Nanobody variants against UPF0246 protein CLL_A2361

The target was UPF0246 protein CLL_A2361 from Clostridium botulinum.

Target sequence: MLVVISPAKTLDFNNINETLPMTNPKFLKEAKILVEELKNYDSYSLGKLMKTSDKLSLLNKNRFDIWNESFDNSRQCLIAFKGEVFKGMDVGSFNIEDLFYTNDHLRILSGLYGVLNPFDGVNPYRLEMGTKLSFNNYKNLYDYWKDKLKYKLIEDIKSTGNNTLVNLASYEYFKSIEGIDILDTSINIVTPIFKEYRNGKYKIVTMKAKKARGLMVSFIMKNKINNIEDLKKFDLEGYLYNEDLSNNNNLVFTLEN

Starting nanobody (numbered sequentially, not by an antibody scheme): EVQLVESGGGLVQAGGSLRLSCAASGFTFSSSAFGWYRQAPGKQRVVVAMITRSGFTDYPDSVKGRFTISRDNAKNTVYLQMNSLKPEDTAVYYCAKVGDTLLAEDSHWGQGTQVTVSS

A model of the two together, with the target as the first chain:
Amino acid sequence: MLVVISPAKTLDFNNINETLPMTNPKFLKEAKILVEELKNYDSYSLGKLMKTSDKLSLLNKNRFDIWNESFDNSRQCLIAFKGEVFKGMDVGSFNIEDLFYTNDHLRILSGLYGVLNPFDGVNPYRLEMGTKLSFNNYKNLYDYWKDKLKYKLIEDIKSTGNNTLVNLASYEYFKSIEGIDILDTSINIVTPIFKEYRNGKYKIVTMKAKKARGLMVSFIMKNKINNIEDLKKFDLEGYLYNEDLSNNNNLVFTLEN
Amino acid sequence: EVQLVESGGGLVQAGGSLRLSCAASGFTFSSSAFGWYRQAPGKQRVVVAMITRSGFTDYPDSVKGRFTISRDNAKNTVYLQMNSLKPEDTAVYYCAKVGDTLLAEDSHWGQGTQVTVSS
Repeated sequence: MLVVISPAKTLDFNNINETLPMTNPKFLKEAKILVEELKNYDSYSLGKLMKTSDKLSLLNKNRFDIWNESFDNSRQCLIAFKGEVFKGMDVGSFNIEDLFYTNDHLRILSGLYGVLNPFDGVNPYRLEMGTKLSFNNYKNLYDYWKDKLKYKLIEDIKSTGNNTLVNLASYEYFKSIEGIDILDTSINIVTPIFKEYRNGKYKIVTMKAKKARGLMVSFIMKNKINNIEDLKKFDLEGYLYNEDLSNNNNLVFTLEN
Repeated sequence: EVQLVESGGGLVQAGGSLRLSCAASGFTFSSSAFGWYRQAPGKQRVVVAMITRSGFTDYPDSVKGRFTISRDNAKNTVYLQMNSLKPEDTAVYYCAKVGDTLLAEDSHWGQGTQVTVSS
């Protein structure tokens, strides 16, 4: 059973762990092509492309200018990404066995790198999958990546011994692998959904749902979960599986208020 | 005081074998994970083998099938058996006690032992 998540918009390279493996991203060559194209943008043009402030646009320009394939300025993406999903995951609490399980059972989608293993070394960057980057007859990043991400994920899913893909990514990122279960009909996609009871209704609260996605990853990796029935046992921070709101593909977990 | 002392390095011809040893003291050996790492001149230190407290092992593709990490809890010693050595395996090899968590604040390194593989 393989889990996919979105990356974070921000990275933190202050955390160093020299004792963990660092590997090359599968699509490092494809990432280099994107970086070379993005180097043609000045800070102002990057800001328009990515809808970022002047300060963040300048940071991104500098990041692309110094980007390289070596590990000199790299960190494992699992420890470099910062954001609500990664906070909820609380990777700092993982032991070494949890980290190895995570490297085999988690994939992080990326606009720049396509798909990352947790121990893959990344440079600082910002490029969202939904960015409308057009070049060399590619309309956007979804067109650039095409089926490349799906073929890697199919291999990785099957190597877990369970052909289930757990979708904990946002749609912006999941869209890059949409149709993976058409490309290989043995793949079963399940989507955990986190709702909170408010004013007589179950609603998705975005920030809490992002944290809950991280809690679900933590639950899976620490307990070595590799099947759907054990996935339904998730109960962190008061969430419970709700059978009545669920179906075969949408696993709804509810938090009462 | 945590101590890790590597031994067994040296000069060997391509295709040869070496066995590295790491004698550990000053902590509970049986509850710790360990790794062997190497650093070639001008390169970052990289992992070549890891072993958990429960005995699971992992290796990068560059050494998988050639290198074997093992542990002897009775002797508080970690080993690296290196077979079919190649010139690109030339590096300083380090043993490390891996921290219990990702934060690495309780990680400790040995002094390293030189391995040189001649063509």

Nothing was measured at the bench: every structure and every effect on binding was a computed prediction.

Design 1. L102→Y/L103→D replaced adjacent CDR3 leucines with an aromatic and an acidic residue. The starting nanobody could not be placed reliably on the target, so neither leucine had known partners. For L102→Y/L103→D, the predicted binding verdict was unfavorable. The variant had no dependable pose either, which left no contacts to explain the result. One possibility is that the loop needed aliphatic side chains here. The starting nanobody remained the parent sequence.

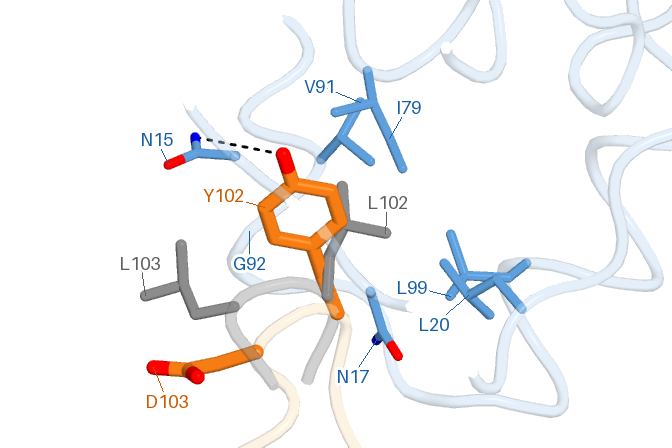
L102→Y/L103→D in close-up, with old side chains in gray, new ones in orange, and target residues including L20, I79, V91 and L99 in blue. The close-ups each come from a single predicted structure, whose polar contacts are dashed; the text goes by what most predictions agree on, which may be fewer bonds.

Design 2. G99→R/A104→M put long side chains at two small CDR3 positions whose contacts were unresolved. With G99→R/A104→M in place, predicted binding was weaker than for the parent sequence. The pose stayed uncertain. Losing a flexible glycine or adding bulk may have disturbed the loop, but the two effects could not be separated. Neither mutation was kept.

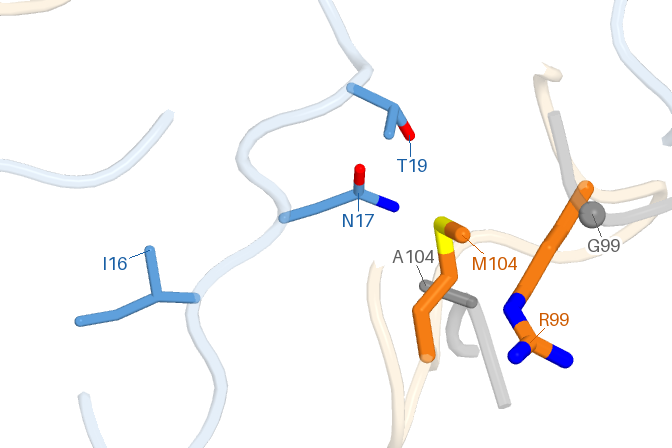
G99→R/A104→M, shown with target residues I16, N17 and T19.

Design 3. M50→S/L102→Y shortened a CDR2 methionine to a polar serine and again put tyrosine in CDR3. Neither old residue had a contact that could be trusted. The prediction suggested that M50→S/L102→Y left affinity for the target lower. No reliable binding mode emerged, and the pair was dropped. Tyrosine at 102 had now appeared in two poorer designs, though each time with another mutation that could have been responsible.

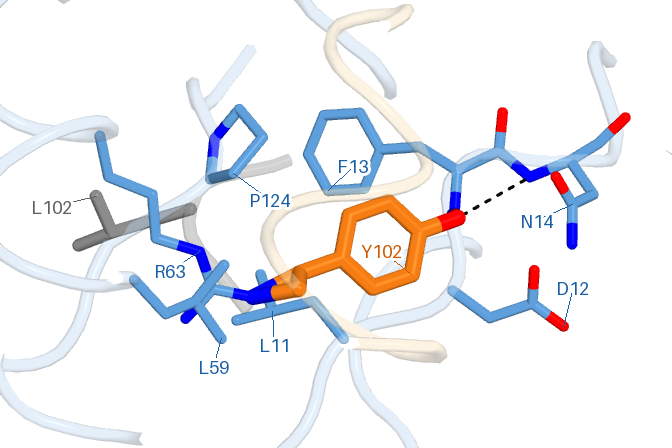
L102→Y, with the old binder laid onto the new pose and target residues including L11, F13, L59 and R63.

Design 4. T101→Y/A104→H introduced rings at two CDR3 positions with no established partners. With T101→Y/A104→H swapped in, the nanobody ended up a weaker predicted binder. Its placement was still ambiguous, so the structure offered no reason. The parent sequence was unchanged.

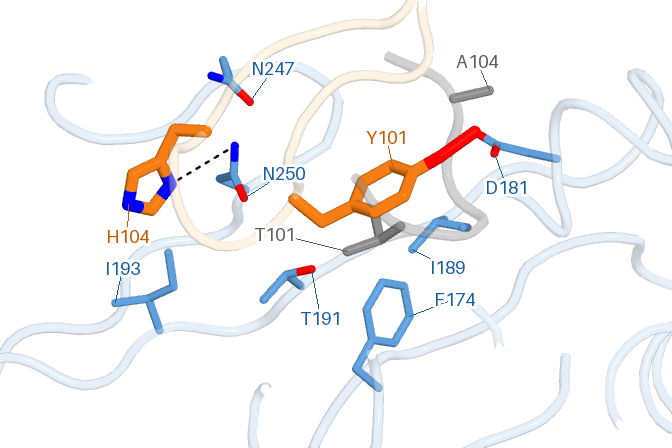
T101→Y/A104→H, with the old binder laid onto the new pose and target residues including F174, I189, T191 and I193.

Design 5. S54→G removed a small polar side chain from CDR2, again with no trustworthy picture of what it touched. With S54→G, the modelled nanobody appeared to bind about as tightly as the parent sequence. The pose remained unresolved. The hydroxyl probably contributed little in this background, and S54 was retained.

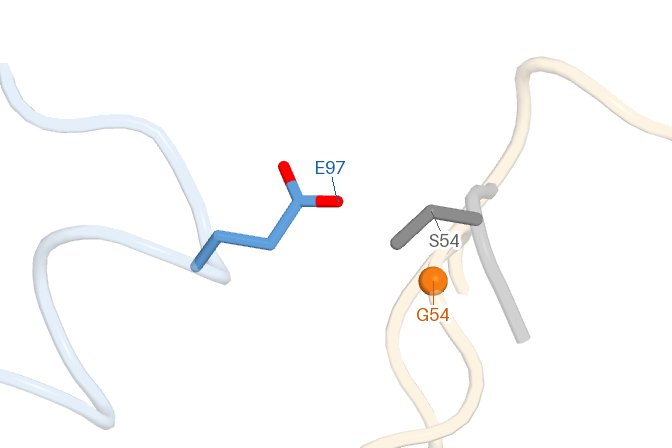
S54→G, shown with target residue E97.

Design 6. M50→L/G99→M exchanged the CDR2 methionine for a branched leucine and gave the CDR3 glycine a hydrophobic side chain. The partners of both old residues were uncertain. M50→L/G99→M was predicted to make a poorer binder than the parent sequence, and was not carried forward. There was again no firm pose to interpret. Every replacement of M50 or G99 had accompanied a decline, which hinted that the original residues were useful, although neither was changed alone.

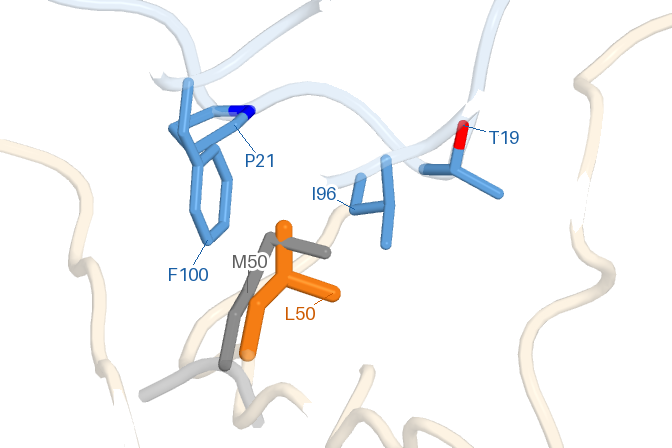
M50→L, shown with target residues T19, P21, I96 and F100.

Design 7. F56→Y/D100→E added a hydroxyl to a CDR2 ring and lengthened a CDR3 acid by one carbon. Neither old residue could be assigned a contact. For F56→Y/D100→E, the predicted binding verdict was favorable, and this became the parent sequence. The nanobody now took a defined position. Its Y56 lay against target F100 and hydrogen-bonded to target D104, while its E100 only grazed target N95 and I96. Phenylalanine could not have made that hydrogen bond, so the hydroxyl may have helped settle the pose, but a contribution from the longer acid could not be excluded.

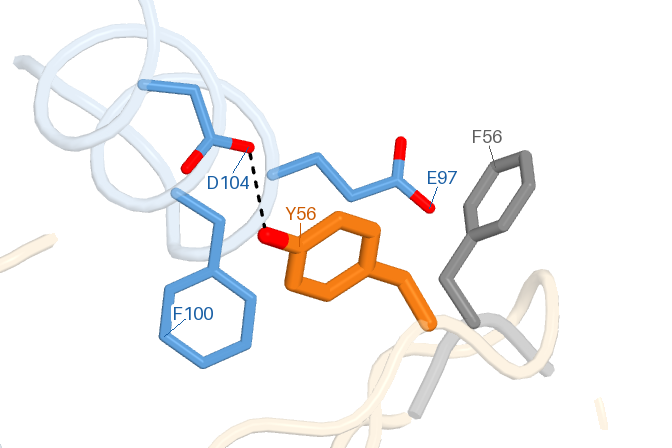
F56→Y, shown with target residues E97, F100 and D104.

Design 8. V98→I/L102→V enlarged one aliphatic CDR3 residue and shrank another. V98 had no consistent partner. L102 rested on target L20, V91, G92 and L99 and made main-chain hydrogen bonds with target G92 and F94. With V98→I/L102→V in place, computed binding was stronger than for the parent sequence, and both mutations were kept. The pose shifted: I98 met target T19 and I96, while V102 contacted target I79 and L99 and bonded backbone to backbone with target N17. In the framework, Y37 hydrogen-bonded to the backbone of target T19, and Q44 engaged target F71. Binder M50, D58 and T101 lost their packing on target I96, F100 and S93, respectively. Redistributing hydrophobic bulk may have seated CDR3 better, though neither mutation could be credited alone.

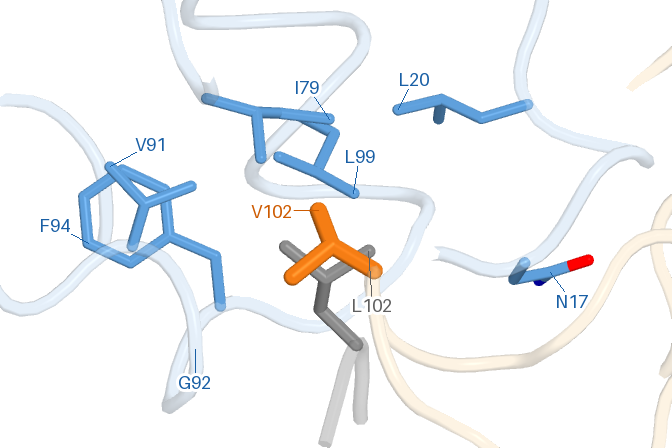
L102→V, shown with target residues including N17, L20, I79 and L99.

Design 9. T101→R placed a long, positively charged side chain in CDR3, where the threonine's backbone had hydrogen-bonded to target N17. It seemed that T101→R left predicted affinity higher, and it joined the parent sequence. R101 itself only brushed target G92, S93 and F94, but the nanobody moved again. Its framework R45 formed a salt bridge with target E18, and its M50 and D58 returned to target I96 and F100. Binder A33 left target I96, and binder Q44 left target F71. The benefit probably came from this repositioning, since the arginine's own contacts explained little.

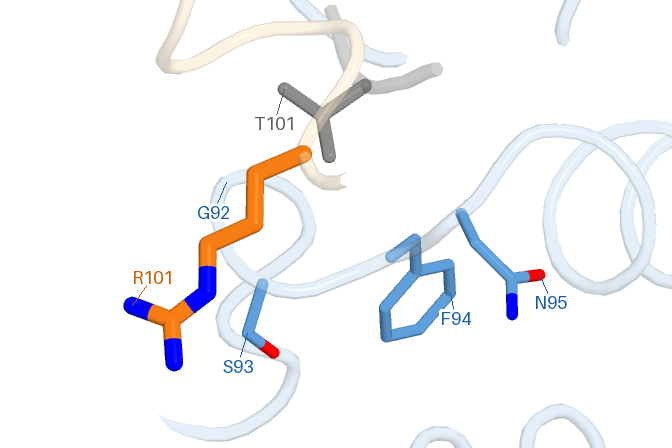
T101→R, shown with target residues G92, S93, F94 and N95.

Design 10. V102→W put the largest aromatic side chain into CDR3. In the parent sequence, V102 now sat among target T19, L20, N95, I96 and L99, with its backbone hydrogen-bonded to target N17 and F94. With V102→W swapped in, the nanobody ended up a far weaker predicted binder, so valine stayed. W102 still reached target L20, V91, I96 and L99 and hydrogen-bonded to target T19 and F94, but the pose changed. Binder L103 came away from target N17 and I79, and binder I98 from target T19. Contacts gained by binder Y56, P60 and D61, with target D104, P21 and T23 respectively, did not compensate. The indole was probably too bulky to fit without displacing its neighbors in the loop.

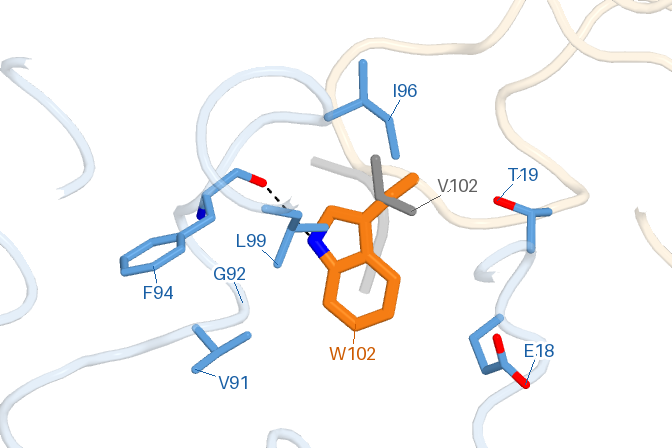
V102→W, shown with target residues including T19, V91, F94, I96 and L99.

Design 11. Y56→L made the CDR2 aromatic position aliphatic. In the parent sequence, Y56 leaned on target F100 but no longer hydrogen-bonded to target D104. With Y56→L, the modelled nanobody appeared to bind more tightly, and the mutation was carried forward. L56 kept the contact with target F100. Binder A33 and T52 closed on target I96, and binder V47 on target L20. Meanwhile, binder Y37 lost its hydrogen bond to target T19, I98 lost its packing there, and V102 lost its backbone bond to target N17. With the hydroxyl no longer bonded to the target, a smaller hydrophobic residue may have sufficed while letting nearby residues approach more closely.

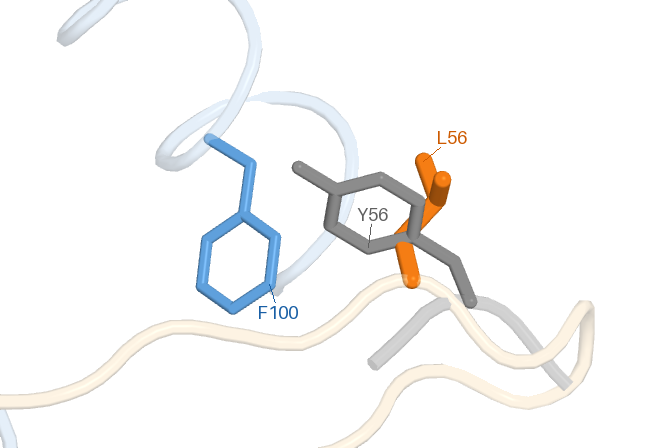
Y56→L, shown with target residue F100.

Design 12. D58→T/Y59→R removed a negative charge from CDR2 and added a positive one. D58 lay against target P21 and F100, whereas Y59 was only marginally in contact with target P21 and T23. D58→T/Y59→R was predicted to be roughly on par with the parent sequence and was not adopted. T58 and R59 reproduced the old contacts. This suggested that position 58 contributed through its compact shape more than its charge, and that position 59 was too peripheral to matter much, although opposing effects could have cancelled.

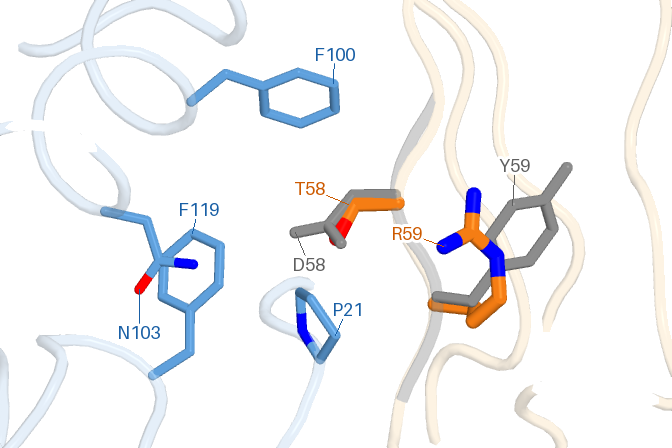
D58→T/Y59→R, shown with target residues P21, F100, N103 and F119.

Design 13. T57→N/S107→F combined a polar exchange in CDR2 with a new aromatic residue in CDR3. T57 had just skimmed target F100, and S107 had no lasting contact. For T57→N/S107→F, the predicted binding verdict was favorable, and the pair entered the parent sequence. N57 remained at the fringe of target F100, while F107 settled against target T19. Binder E105 also reached T19, binder Y37 regained its hydrogen bond to that residue's backbone, and binder V46 met target E18. Binder L56 and R101 ceased to pack against target F100 and S93, respectively. Fuller enclosure of target T19 was a plausible reason for the gain, but the phenylalanine was never tested separately.

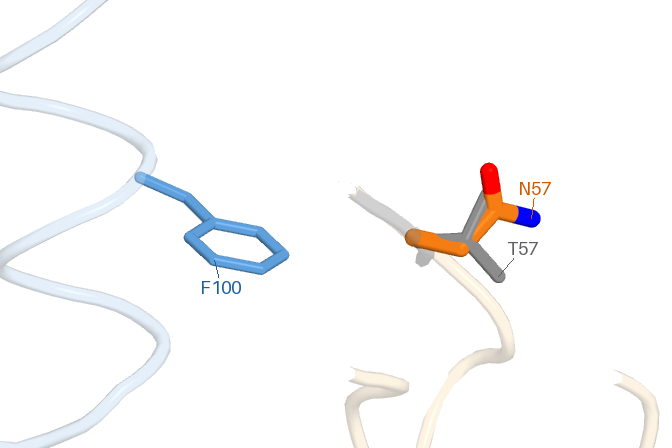
T57→N, shown with target residue F100.

Design 14. E100→Y/V102→K replaced the CDR3 glutamate with a ring and the valine with a long cation. E100 had hydrogen-bonded to target N95 through both backbone and side chain, and V102 had nestled against target N95, I96 and L99. With E100→Y/V102→K in place, predicted binding was far weaker than for the parent sequence, and both mutations were discarded. The nanobody could no longer be placed with any certainty. Lysine would be costly to bury against isoleucine and leucine, and tyrosine may have broken the bonding to target N95. Either change, or both, could have caused the drop.

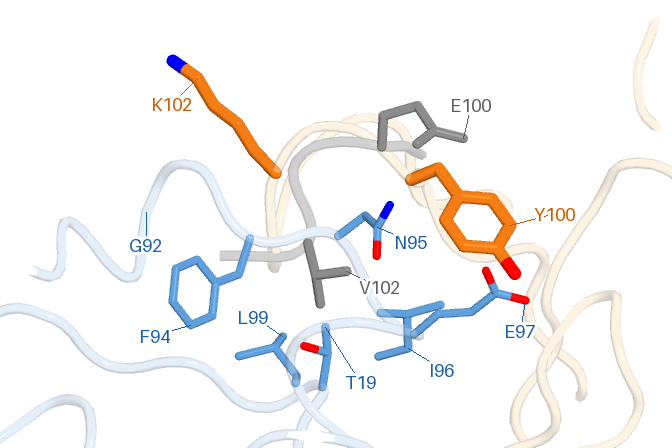
E100→Y/V102→K, shown with target residues including F94, N95, I96 and L99.

Design 13 was the best overall. It carried F56→L/T57→N/V98→I/D100→E/T101→R/L102→V/S107→F relative to the start, was predicted to bind far better, and had a confidently modelled interface.

Final sequence: EVQLVESGGGLVQAGGSLRLSCAASGFTFSSSAFGWYRQAPGKQRVVVAMITRSGLNDYPDSVKGRFTISRDNAKNTVYLQMNSLKPEDTAVYYCAKIGERVLAEDFHWGQGTQVTVSS

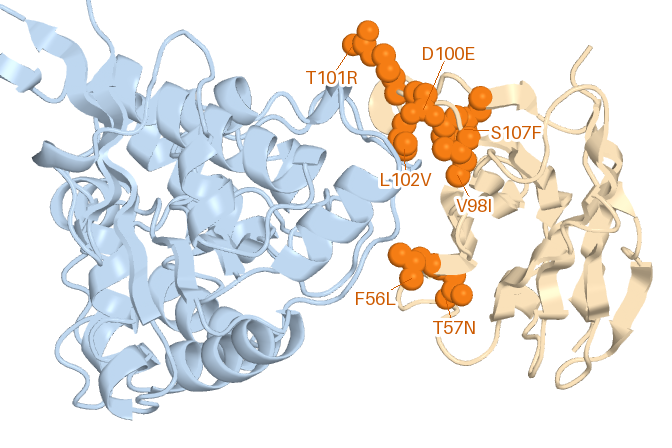
The whole final complex, with the target in pale blue, the binder in pale orange, and side chains that differ from the start as orange spheres.

The predictions favored a binder that covered both the target's E18 to N24 loop and its largely hydrophobic stretch from V91 to F100. In CDR3, they favored a compact aliphatic residue at 102 against target I96 and L99, with binder L103 reaching target L20, I79, V91 and G92. Glutamate at binder position 100 supplied hydrogen bonding to target N95. Arginine at 101 and leucine at 56 each improved predicted binding as single mutations, apparently by changing how other residues sat.

Outside CDR3, binder A33, M50 and T52 gathered on target I96, and M50, T52 and D58 covered target F100. A short side chain, aspartate or threonine, seemed sufficient at 58. The framework held much of the target loop: binder V47 and D61 made main-chain hydrogen bonds with target E18 and M22, and binder P60 lay on target P21. The binder's aromatic Y37 and F107, together with E105, surrounded target T19.

The clearest thing the predictions disfavored was the bulk of tryptophan at binder position 102. With less certainty, because the mutations came in pairs, they also disfavored tyrosine or lysine at 102, aspartate at 103, tyrosine at 100 or 101, larger residues at G99 and A104, and replacement of M50.